The target is the ubiquitin-like-conjugating enzyme ATG10 from Bdelloidea, and the binder is a small protein of 71 residues.

Target sequence: MAFTLDEFHQCIIDLYEQSKKIHDRWQLIETTKGSYLIYSLIDNNCLKYEFHVVFSESYSVPVLYFNISHLDGSLLSLDDIWKLFIHKKNSNMYETITQQEHPILHRPFFILHPCHTENLLKKVAEQSIKKRFLFWLSIYGQSIGLPLSVKYAMD
Starting binder sequence: SHKKDFKKYRKLLKKFKKQFKENKDKLSKDIKAMIEFTIELIEVILKDFYKNEEFALAPLLKFLQKFFKQL

Modelled complex:
Amino acid sequence: MAFTLDEFHQCIIDLYEQSKKIHDRWQLIETTKGSYLIYSLIDNNCLKYEFHVVFSESYSVPVLYFNISHLDGSLLSLDDIWKLFIHKKNSNMYETITQQEHPILHRPFFILHPCHTENLLKKVAEQSIKKRFLFWLSIYGQSIGLPLSVKYAMD
Amino acid sequence: SHKKDFKKYRKLLKKFKKQFKENKDKLSKDIKAMIEFTIELIEVILKDFYKNEEFALAPLLKFLQKFFKQL
């Protein structure tokens, strides 16, 4: 099941507002070219993750864009990303990491290719758009180190 | 093995679903939504979508275990 742009926009606004309520650190970026979410963290190995939740008009679904850097700002390569996530290699999701141009920033990011997103959304098609968004973000975010609290399911 | 672990996780989830059903009238709307989402998320993960991926399930199951122990 696809999202409309308006449905996506409502989902990211709602997530940002809940983030403020639970004292998390999601940021909402609004531009004339589109709106998206940002989340950044530093893991236990001192790697800086920057995650963006962006709408894909081509696939009509949300897509995770991300980069991982050392603290000095140097970016990890695709090969470094593959080595980092090797313990998750048996998941179909790692075959889908590619480098693409960010549709709003026009800079290279890694993405989880959305071909598996459609299969997930079909399995939960009877759910509300908010719940489908949260399932997607929880499952796909966790696979690349982006945590999502179950508190986002609260009203 | 991971297959045996998933069978244990399905059995444990069934237990939590029963406990939720028995206690949900005592829970606030927000808490019900959170627990219901957690259970549904575990169900989605167990439907072969993340075959043999225990790391995705353990924190969610630990959350439910702690929650129902405190009831």

Nothing here has been measured in a laboratory: the structures and the outcomes alike are computed predictions.

The first design makes four mutations on the binder's helix 2: T38V, K47E, Y50F and A56L. By the score it is level with the start, which remains the current lead. Val38 packs on the target's Val150 just as Thr38 does. Glu47 gives up a loose touch on the target's Lys123, and position 50 has no steady contact in either form. The clearest gain is Leu56, which packs on the target's Ile139 and Gln142 where Ala56 only grazes Gln142. The longer greasy side chain probably explains that extra reach, but it brings no predicted advantage in this combination.

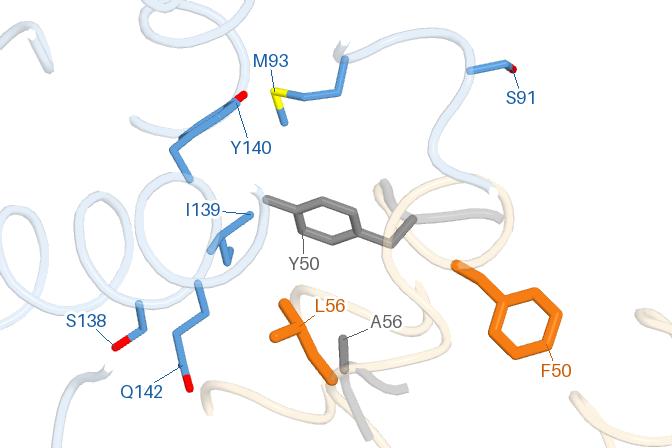
Close-up of A56L and Y50F, with the old side chains gray, the new ones orange and target residues including Ile139, Tyr140 and Gln142 blue. Only one of the repeated predictions is pictured each time, with dashes for its possible hydrogen bonds; the text follows the consensus of the predictions, so the two can differ.

The next design, again built on the start, carries D30E, E40W and E53V, all on helix 2. The model puts it on a par with the current lead, which stays in place. Glu40 forms a salt bridge with the target's Lys131 and packs on its Phe135. Trp40 loses the salt bridge but packs on Val124, Gln127, Lys131 and Phe135. Val53 gains packing on the target's Ile139, while Glu30 keeps Met154 but loses a hydrogen bond to the backbone of Asp155. Elsewhere, binder residues Phe37 and Leu41 lose some packing. Broad aromatic contact may roughly repay the lost charge pair.

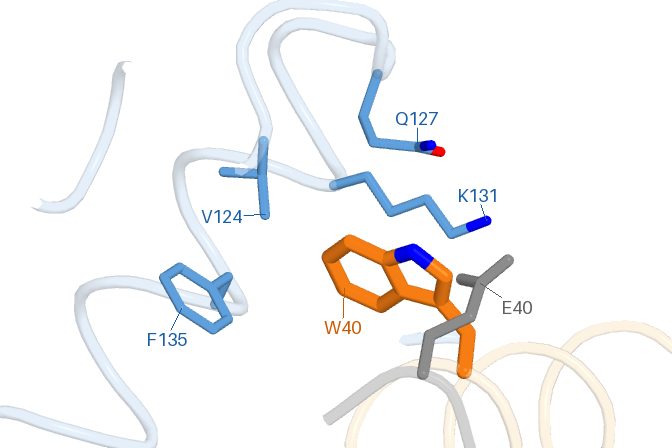
Close-up of E40W beside the target's Val124, Gln127, Lys131 and Phe135.

Now take D48S, K51D, L60Y and F67M, also on helix 2. This design comes out ahead in the prediction and becomes the current lead, so all four mutations are carried forward. Tyr60 packs on the target's Val150, which Leu60 hardly reaches; its larger aromatic side chain is a likely reason. Ser48 packs on the target's Lys123, where Asp48 has no steady contact. Positions 51 and 67 touch nothing steadily before or after. Binder residue Val44 also gains packing on Phe135, while Asp30 loses its hydrogen bond to the Asp155 backbone. No single mutation can claim the gain.

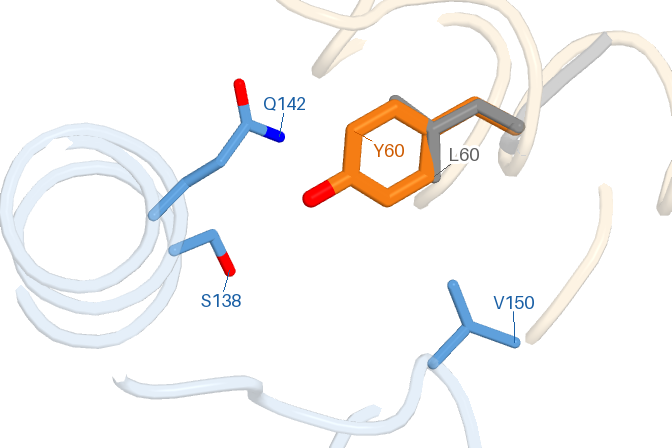
Close-up of L60Y with the target's Ser138, Gln142 and Val150.

On this new lead, the following design tries L41P, V44I and S48D in the middle of helix 2. It is far inferior by the score, and the lead is unchanged. In the lead, Leu41 packs on the target's Phe135, Ser138 and Ile139, Val44 on Val124 and Phe135, and Ser48 on Lys123. With the mutations, the model cannot place the binder with confidence, so the new contacts cannot be read. Proline tends to disrupt a helix, which makes L41P a natural suspect, though the three changes are not separated.

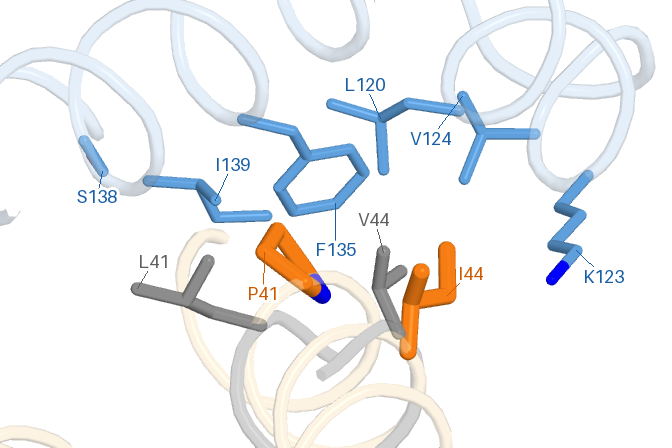
Close-up of L41P and V44I, the variant laid onto the earlier design's pose, with the target's Val124, Phe135 and Ile139 among the residues drawn.

A33Y, L41F, E53N and F63W come next, spread along helix 2. This design is predicted to be a much poorer binder and is set aside. In the lead, Leu41 holds its three-residue contact and Phe63 packs on the target's Val150, while Ala33 and Glu53 make only light contact. The model again gives no trustworthy placement for the mutant. Three of the four side chains grow, so crowding is a possible cause.

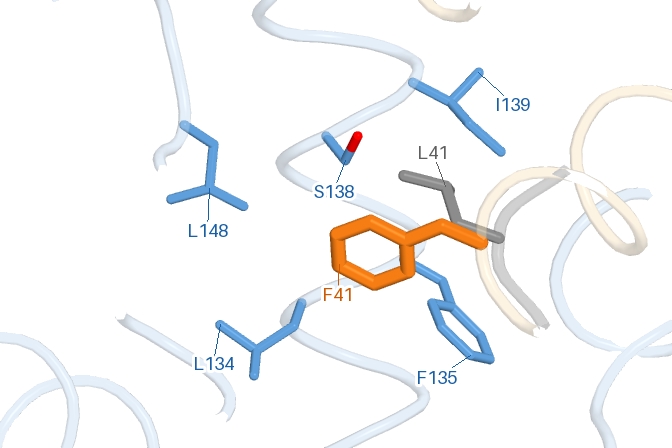
Close-up of L41F with the target's Leu134, Phe135, Ser138, Ile139 and Leu148.

The next design combines D30F, A33S, E36N and F55S on helix 2. It falls far behind in the prediction, and the lead stands. Phe30 still packs on the target's Met154, and Ser33 makes only slight contact, as Ala33 does. Asn36 loses a faint touch on Lys131. Phe55 packs on Ile139, whereas Ser55 merely brushes Gln142. Binder residue Phe37 even gains packing on Lys131. These modest changes do not account for so large a drop.

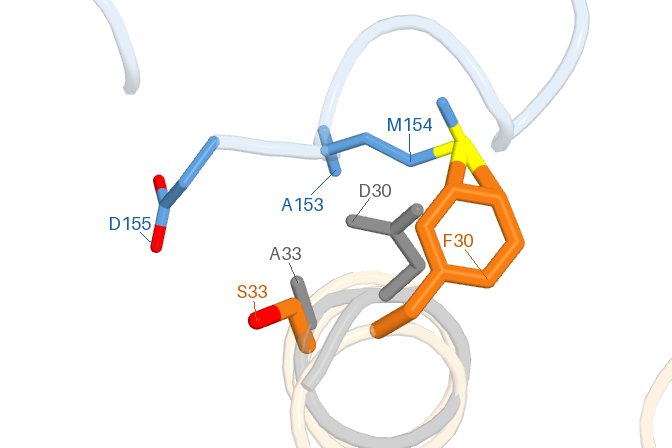
Close-up of D30F and A33S near the target's Ala153, Met154 and Asp155.

D30E, E36A, E40K and E54D form the next set, all on helix 2. The model sees no real difference from the current lead, so none is carried forward. Glu40 pairs with the target's Lys131; Lys40 pairs instead with Glu126 and still packs on Phe135. Opposite charges can thus meet in either arrangement, which may be why the reversal is tolerated. Glu30 keeps Met154, Ala36 loses only a weak touch, and Asp54 makes a similarly light one. Val44 exchanges its packing on Val124 and Phe135 for Ile139.

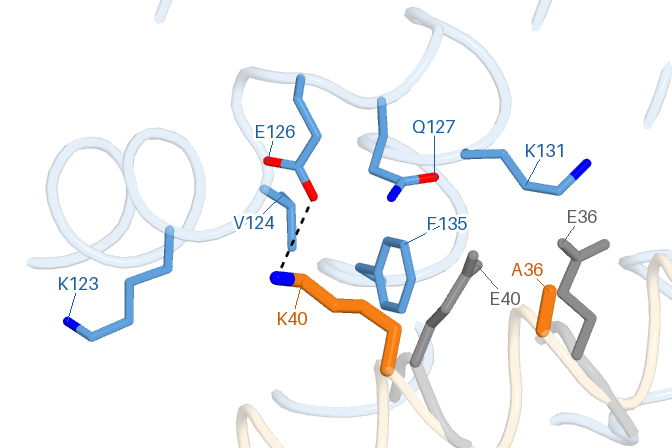
Close-up of E40K and E36A, with the target's Glu126, Lys131 and Phe135 among the residues drawn.

The following design has Q19F on helix 1 together with D30N, L41E and A56P on helix 2. It is much less likely to bind, by the model, and the lead is kept. Gln19 has no steady target contact. Asp30 packs on the target's Met154, Leu41 on Phe135, Ser138 and Ile139, and the backbone of Ala56 hydrogen-bonds to Gln142. The mutant has no reliable placement. A charged Glu41 would suit the greasy Phe135 and Ile139 poorly, though A56P, another proline in a helix, clouds the reading.

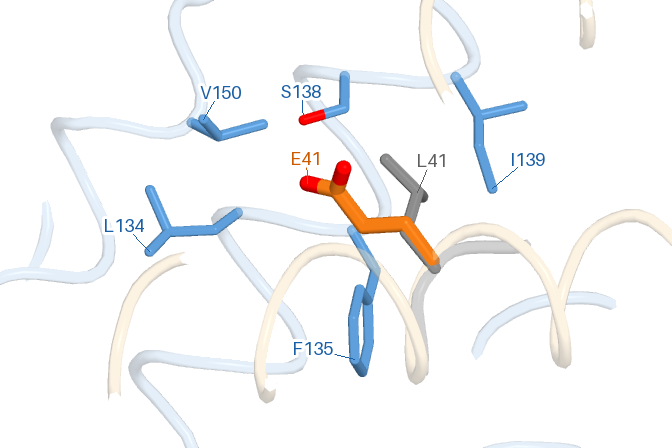
Close-up of L41E, the variant laid onto the earlier design's pose, with the target's Phe135, Ser138 and Ile139 among the residues drawn.

M34E, F37Y, E40L and V44I are tried together on helix 2. They are expected to reduce affinity severely, so the lead does not change. Yet the contacts look rich. Glu34 keeps Met34's packing on the target's Val150, Lys151 and Met154. Tyr37 retains all of Phe37's packing and adds hydrogen bonds to Ser138 and to the backbone of Leu134 and Phe135. Leu40 loses the salt bridge with Lys131, and Ile44 adds Lys123. The contacts do not explain the result: more of them need not mean a better predicted binder.

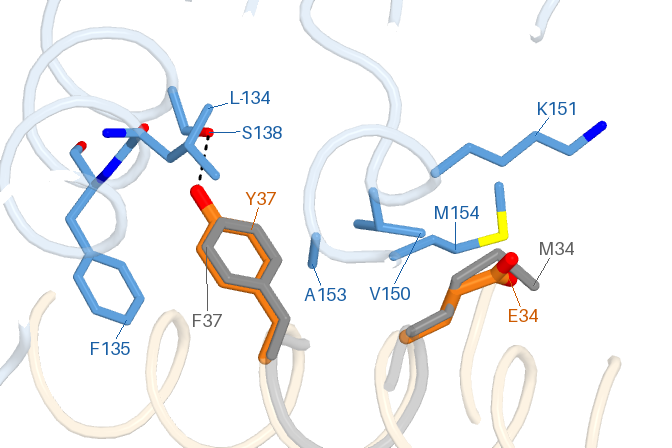
Close-up of F37Y and M34E, with the target's Leu134, Phe135, Ser138 and Val150 among the residues drawn.

Next come A33I, M34A, V44F and A56G, still on helix 2. By the score this design matches the current lead, which is retained. Phe44 spreads over the target's Leu120, Lys123, Val124, Phe135 and Ile139, and Ile33 packs on Ala153. Against that, Ala34 keeps only Met154 of Met34's three contacts, and Glu40 and Leu41 each lose some packing. Gly56 keeps the backbone hydrogen bond to Gln142. The larger side chains at 33 and 44 may offset the smaller one at 34.

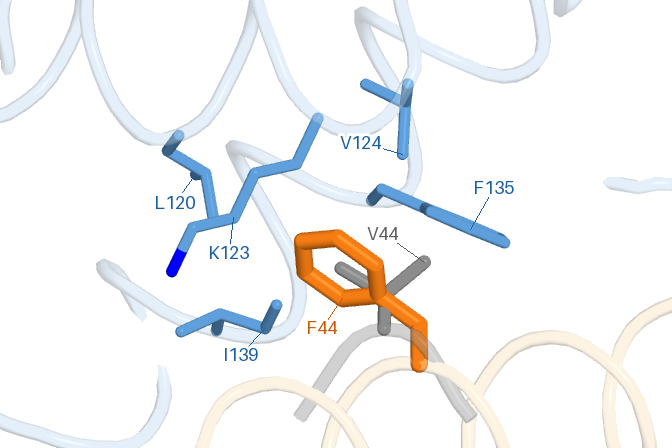
Close-up of V44F with the target's Leu120, Lys123, Val124, Phe135 and Ile139.

F37H, E40A and L41Q then change three neighboring contact positions on helix 2. The design is a far poorer predicted binder, and the lead remains. Phe37 packs on the target's Leu134, Phe135, Val150 and Ala153, Leu41 on Phe135, Ser138 and Ile139, and Glu40 pairs with Lys131. With all three replaced, the predicted placement is no longer dependable. His and Gln are more polar than the residues they replace, a likely poor match for this greasy surface.

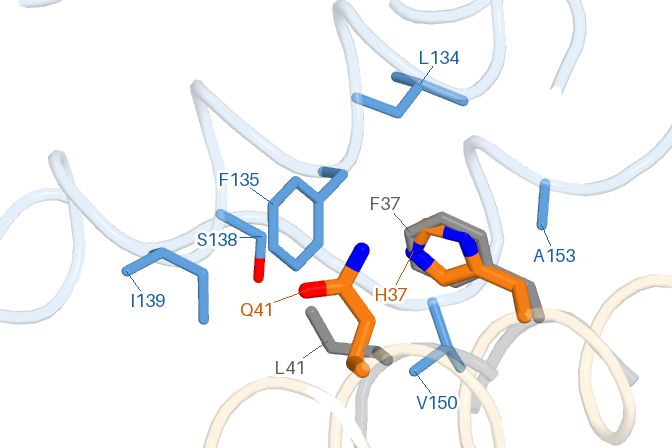
Close-up of F37H and L41Q, with the target's Leu134, Phe135, Ile139 and Val150 among the residues drawn.

Helix 2 next receives D30E, F37V, L41F and E53D. The result is far inferior by the score and is not carried forward. Val37 keeps only the target's Val150 from Phe37's four packing partners, plausibly because it is smaller. Phe41 exchanges Ile139 for Ala153, Glu30 holds Met154 only weakly, and Asp53 packs on Ser91. The whole binder shifts, and Phe63 loses Val150, although Lys47, Phe55 and Tyr60 gain contacts.

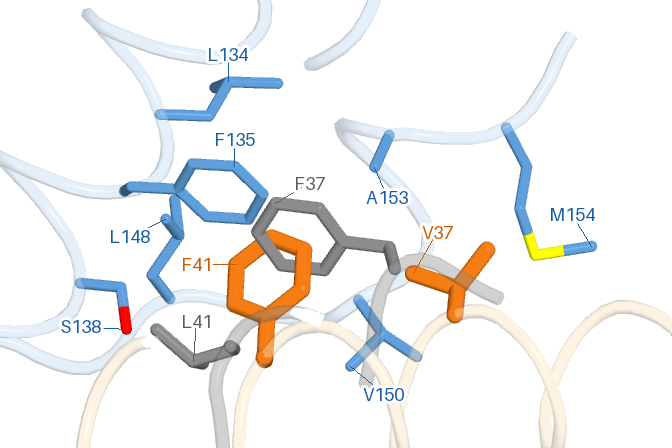
Close-up of L41F and F37V, with the target's Leu134, Phe135, Val150 and Ala153 among the residues drawn.

The next design changes a short stretch of helix 2 with N52E, E54K and F55D. It is superior by the score and becomes the current lead, carrying all three mutations forward. Glu52 packs on the target's Met93 and Tyr140 and hydrogen-bonds to His116, where Asn52 only grazes Lys89. Asp55 leaves Ile139 and packs on Lys89, a plausible match of opposite charges. Lys54 has no steady contact. The binder also shifts: Tyr50 gains His116 and Asn119, while the backbone bond from Ala56 to Gln142 is lost. The credit remains shared.

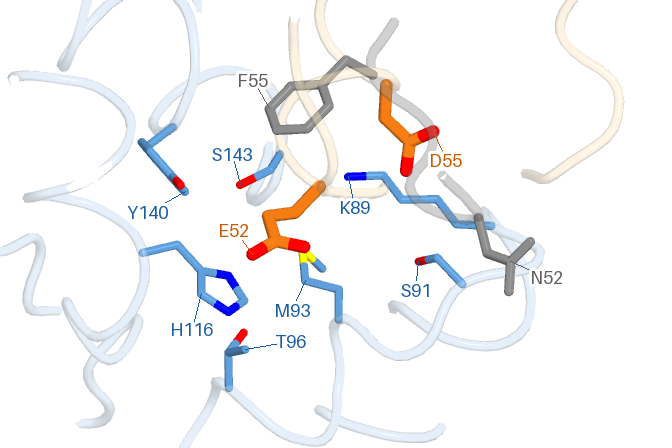
Close-up of N52E and F55D, the old binder laid onto the new pose, with the target's Lys89, Met93, His116 and Tyr140 among the residues drawn.

From this lead, E53F and A56L are made together on helix 2. The pair is expected to enhance affinity, and the design takes over as the current lead. Glu53 packs on the target's Leu120, Ile139 and Tyr140 and hydrogen-bonds to Tyr140. Phe53 gives up that bond and Leu120 but packs on Ile139, Tyr140 and Ser143. Leu56 touches the same Ile139 and Gln142 as Ala56, with a larger greasy side chain. More greasy surface facing Ile139 may help. Elsewhere, Glu36 gains a salt bridge with Lys131, while Tyr50 loses its recent contacts.

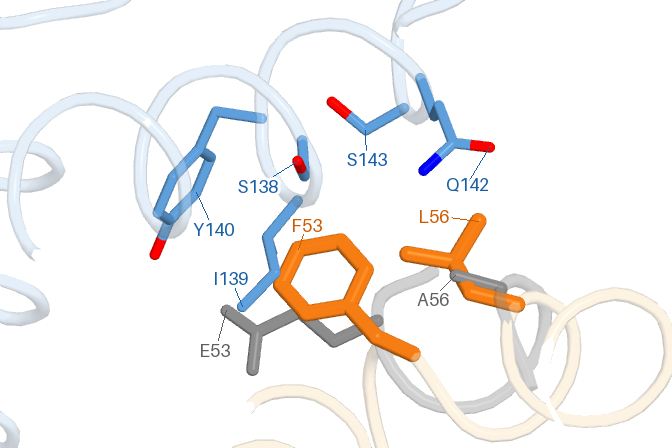
Close-up of E53F and A56L, the old binder laid onto the new pose, with the target's Ile139, Tyr140, Gln142 and Ser143 among the residues drawn.

Only two mutations, F37V and F53W, make up the next helix 2 design. It drops far behind in the prediction, leaving the lead as it was. Val37 keeps the target's Phe135, Val150 and Ala153 but loses Leu134. Trp53 keeps all of Phe53's contacts and adds Met93. Meanwhile Glu36 loses its salt bridge with Lys131. The smaller side chain at 37 may be the weak point, but F53W is not ruled out.

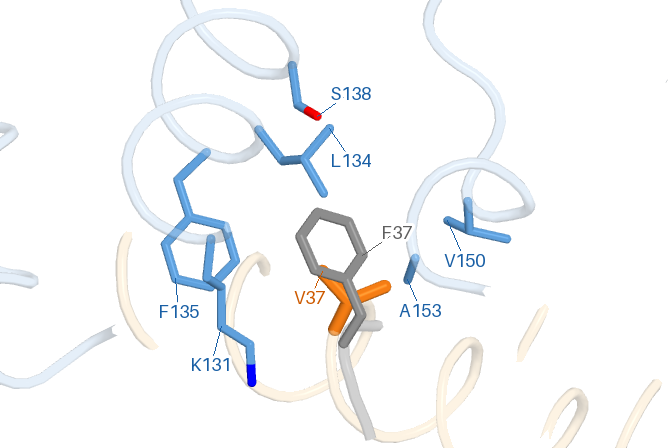
Close-up of F37V, with the target's Leu134, Phe135, Val150 and Ala153 among the residues drawn.

D30F, E36D, F37G and E40T follow, all on helix 2. The model rates this design much less likely to bind, and the lead holds. In the lead, Glu36 and Glu40 both form salt bridges with the target's Lys131, Phe37 fills its four-residue contact, and Asp30 packs on Met154. The mutant cannot be placed with any certainty. Glycine has no side chain to replace Phe37's packing, a likely part of the loss.

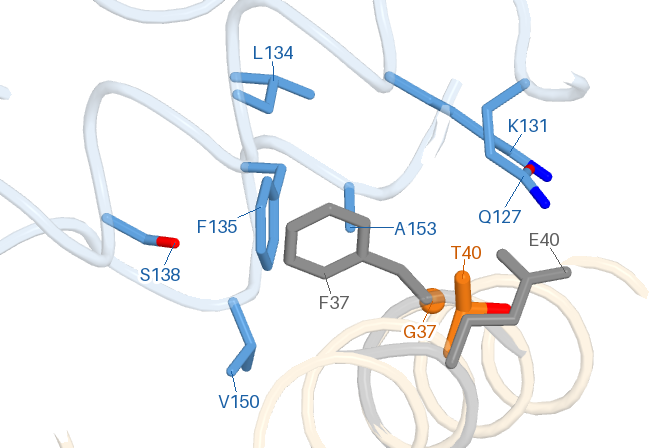
Close-up of F37G and E40T, with the target's Lys131, Leu134, Phe135 and Val150 among the residues drawn.

Another design joins M34L, Y60W and F63H on helix 2. It is a far worse predicted binder, and the lead is unchanged. Leu34 keeps the target's Val150 and Met154 but loses Lys151. Trp60 keeps Tyr60's hydrogen bond to Gln142 and packing on Val150, and adds packing on Gln142. His63, however, loses Phe63's packing on Val150, perhaps because it is more polar. The salt bridge from Glu36 to Lys131 also disappears.

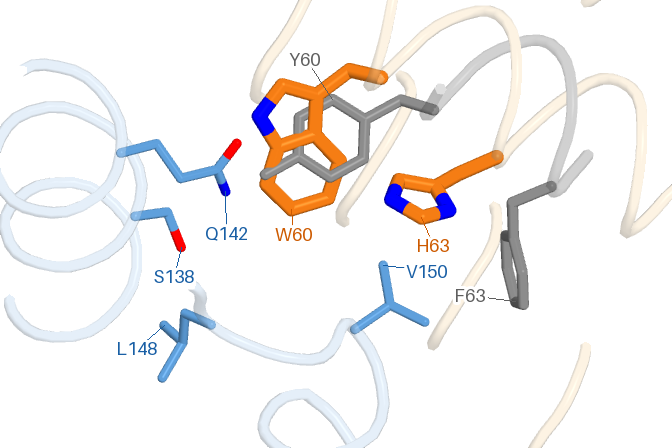
Close-up of Y60W and F63H with the target's Ser138, Gln142, Leu148 and Val150.

That was the last design. The overall best is the one that added E53F and A56L, and it is far superior to the start by the score.

Final binder sequence: SHKKDFKKYRKLLKKFKKQFKENKDKLSKDIKAMIEFTIELIEVILKSFYDEFKDLLAPYLKFLQKMFKQL

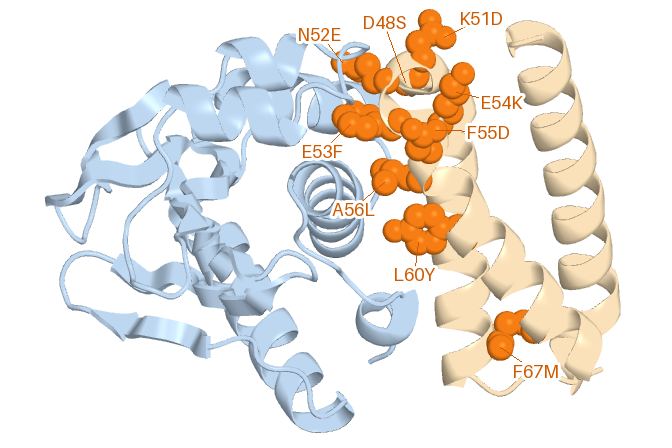
The whole final complex, with the target pale blue, the binder pale orange and the side chains that differ from the start shown as orange spheres.

What does this target want from a binder? The predictions favor one helix with a greasy face and acids beside it. Phe37 and Leu41 look central, against the target's Leu134, Phe135, Ile139, Val150 and Ala153. Every replacement tried at either position sits in a far worse design, though always with other mutations. At 53 and 56, Phe and Leu appear in the best design, facing Ile139; Trp at 53 does not fare well in its one combination. Tyr60 and Phe63 are worth keeping near Val150.

Acids at 36 and 40 suit the target's Lys131, but neither looks indispensable: Ala36 with Lys40, and Trp40 separately, appear in designs level with their leads. Glu52 and Asp55 belong to an improved set, near polar or positively charged target residues. Positions 34 and 44 tolerate Ala and Phe in one combination, so they seem more flexible.

The predictions advise against proline within this helix, polar or charged residues at 41, and shrinking Phe37. Since mutations always came in groups, these are preferences to test one at a time, not settled rules.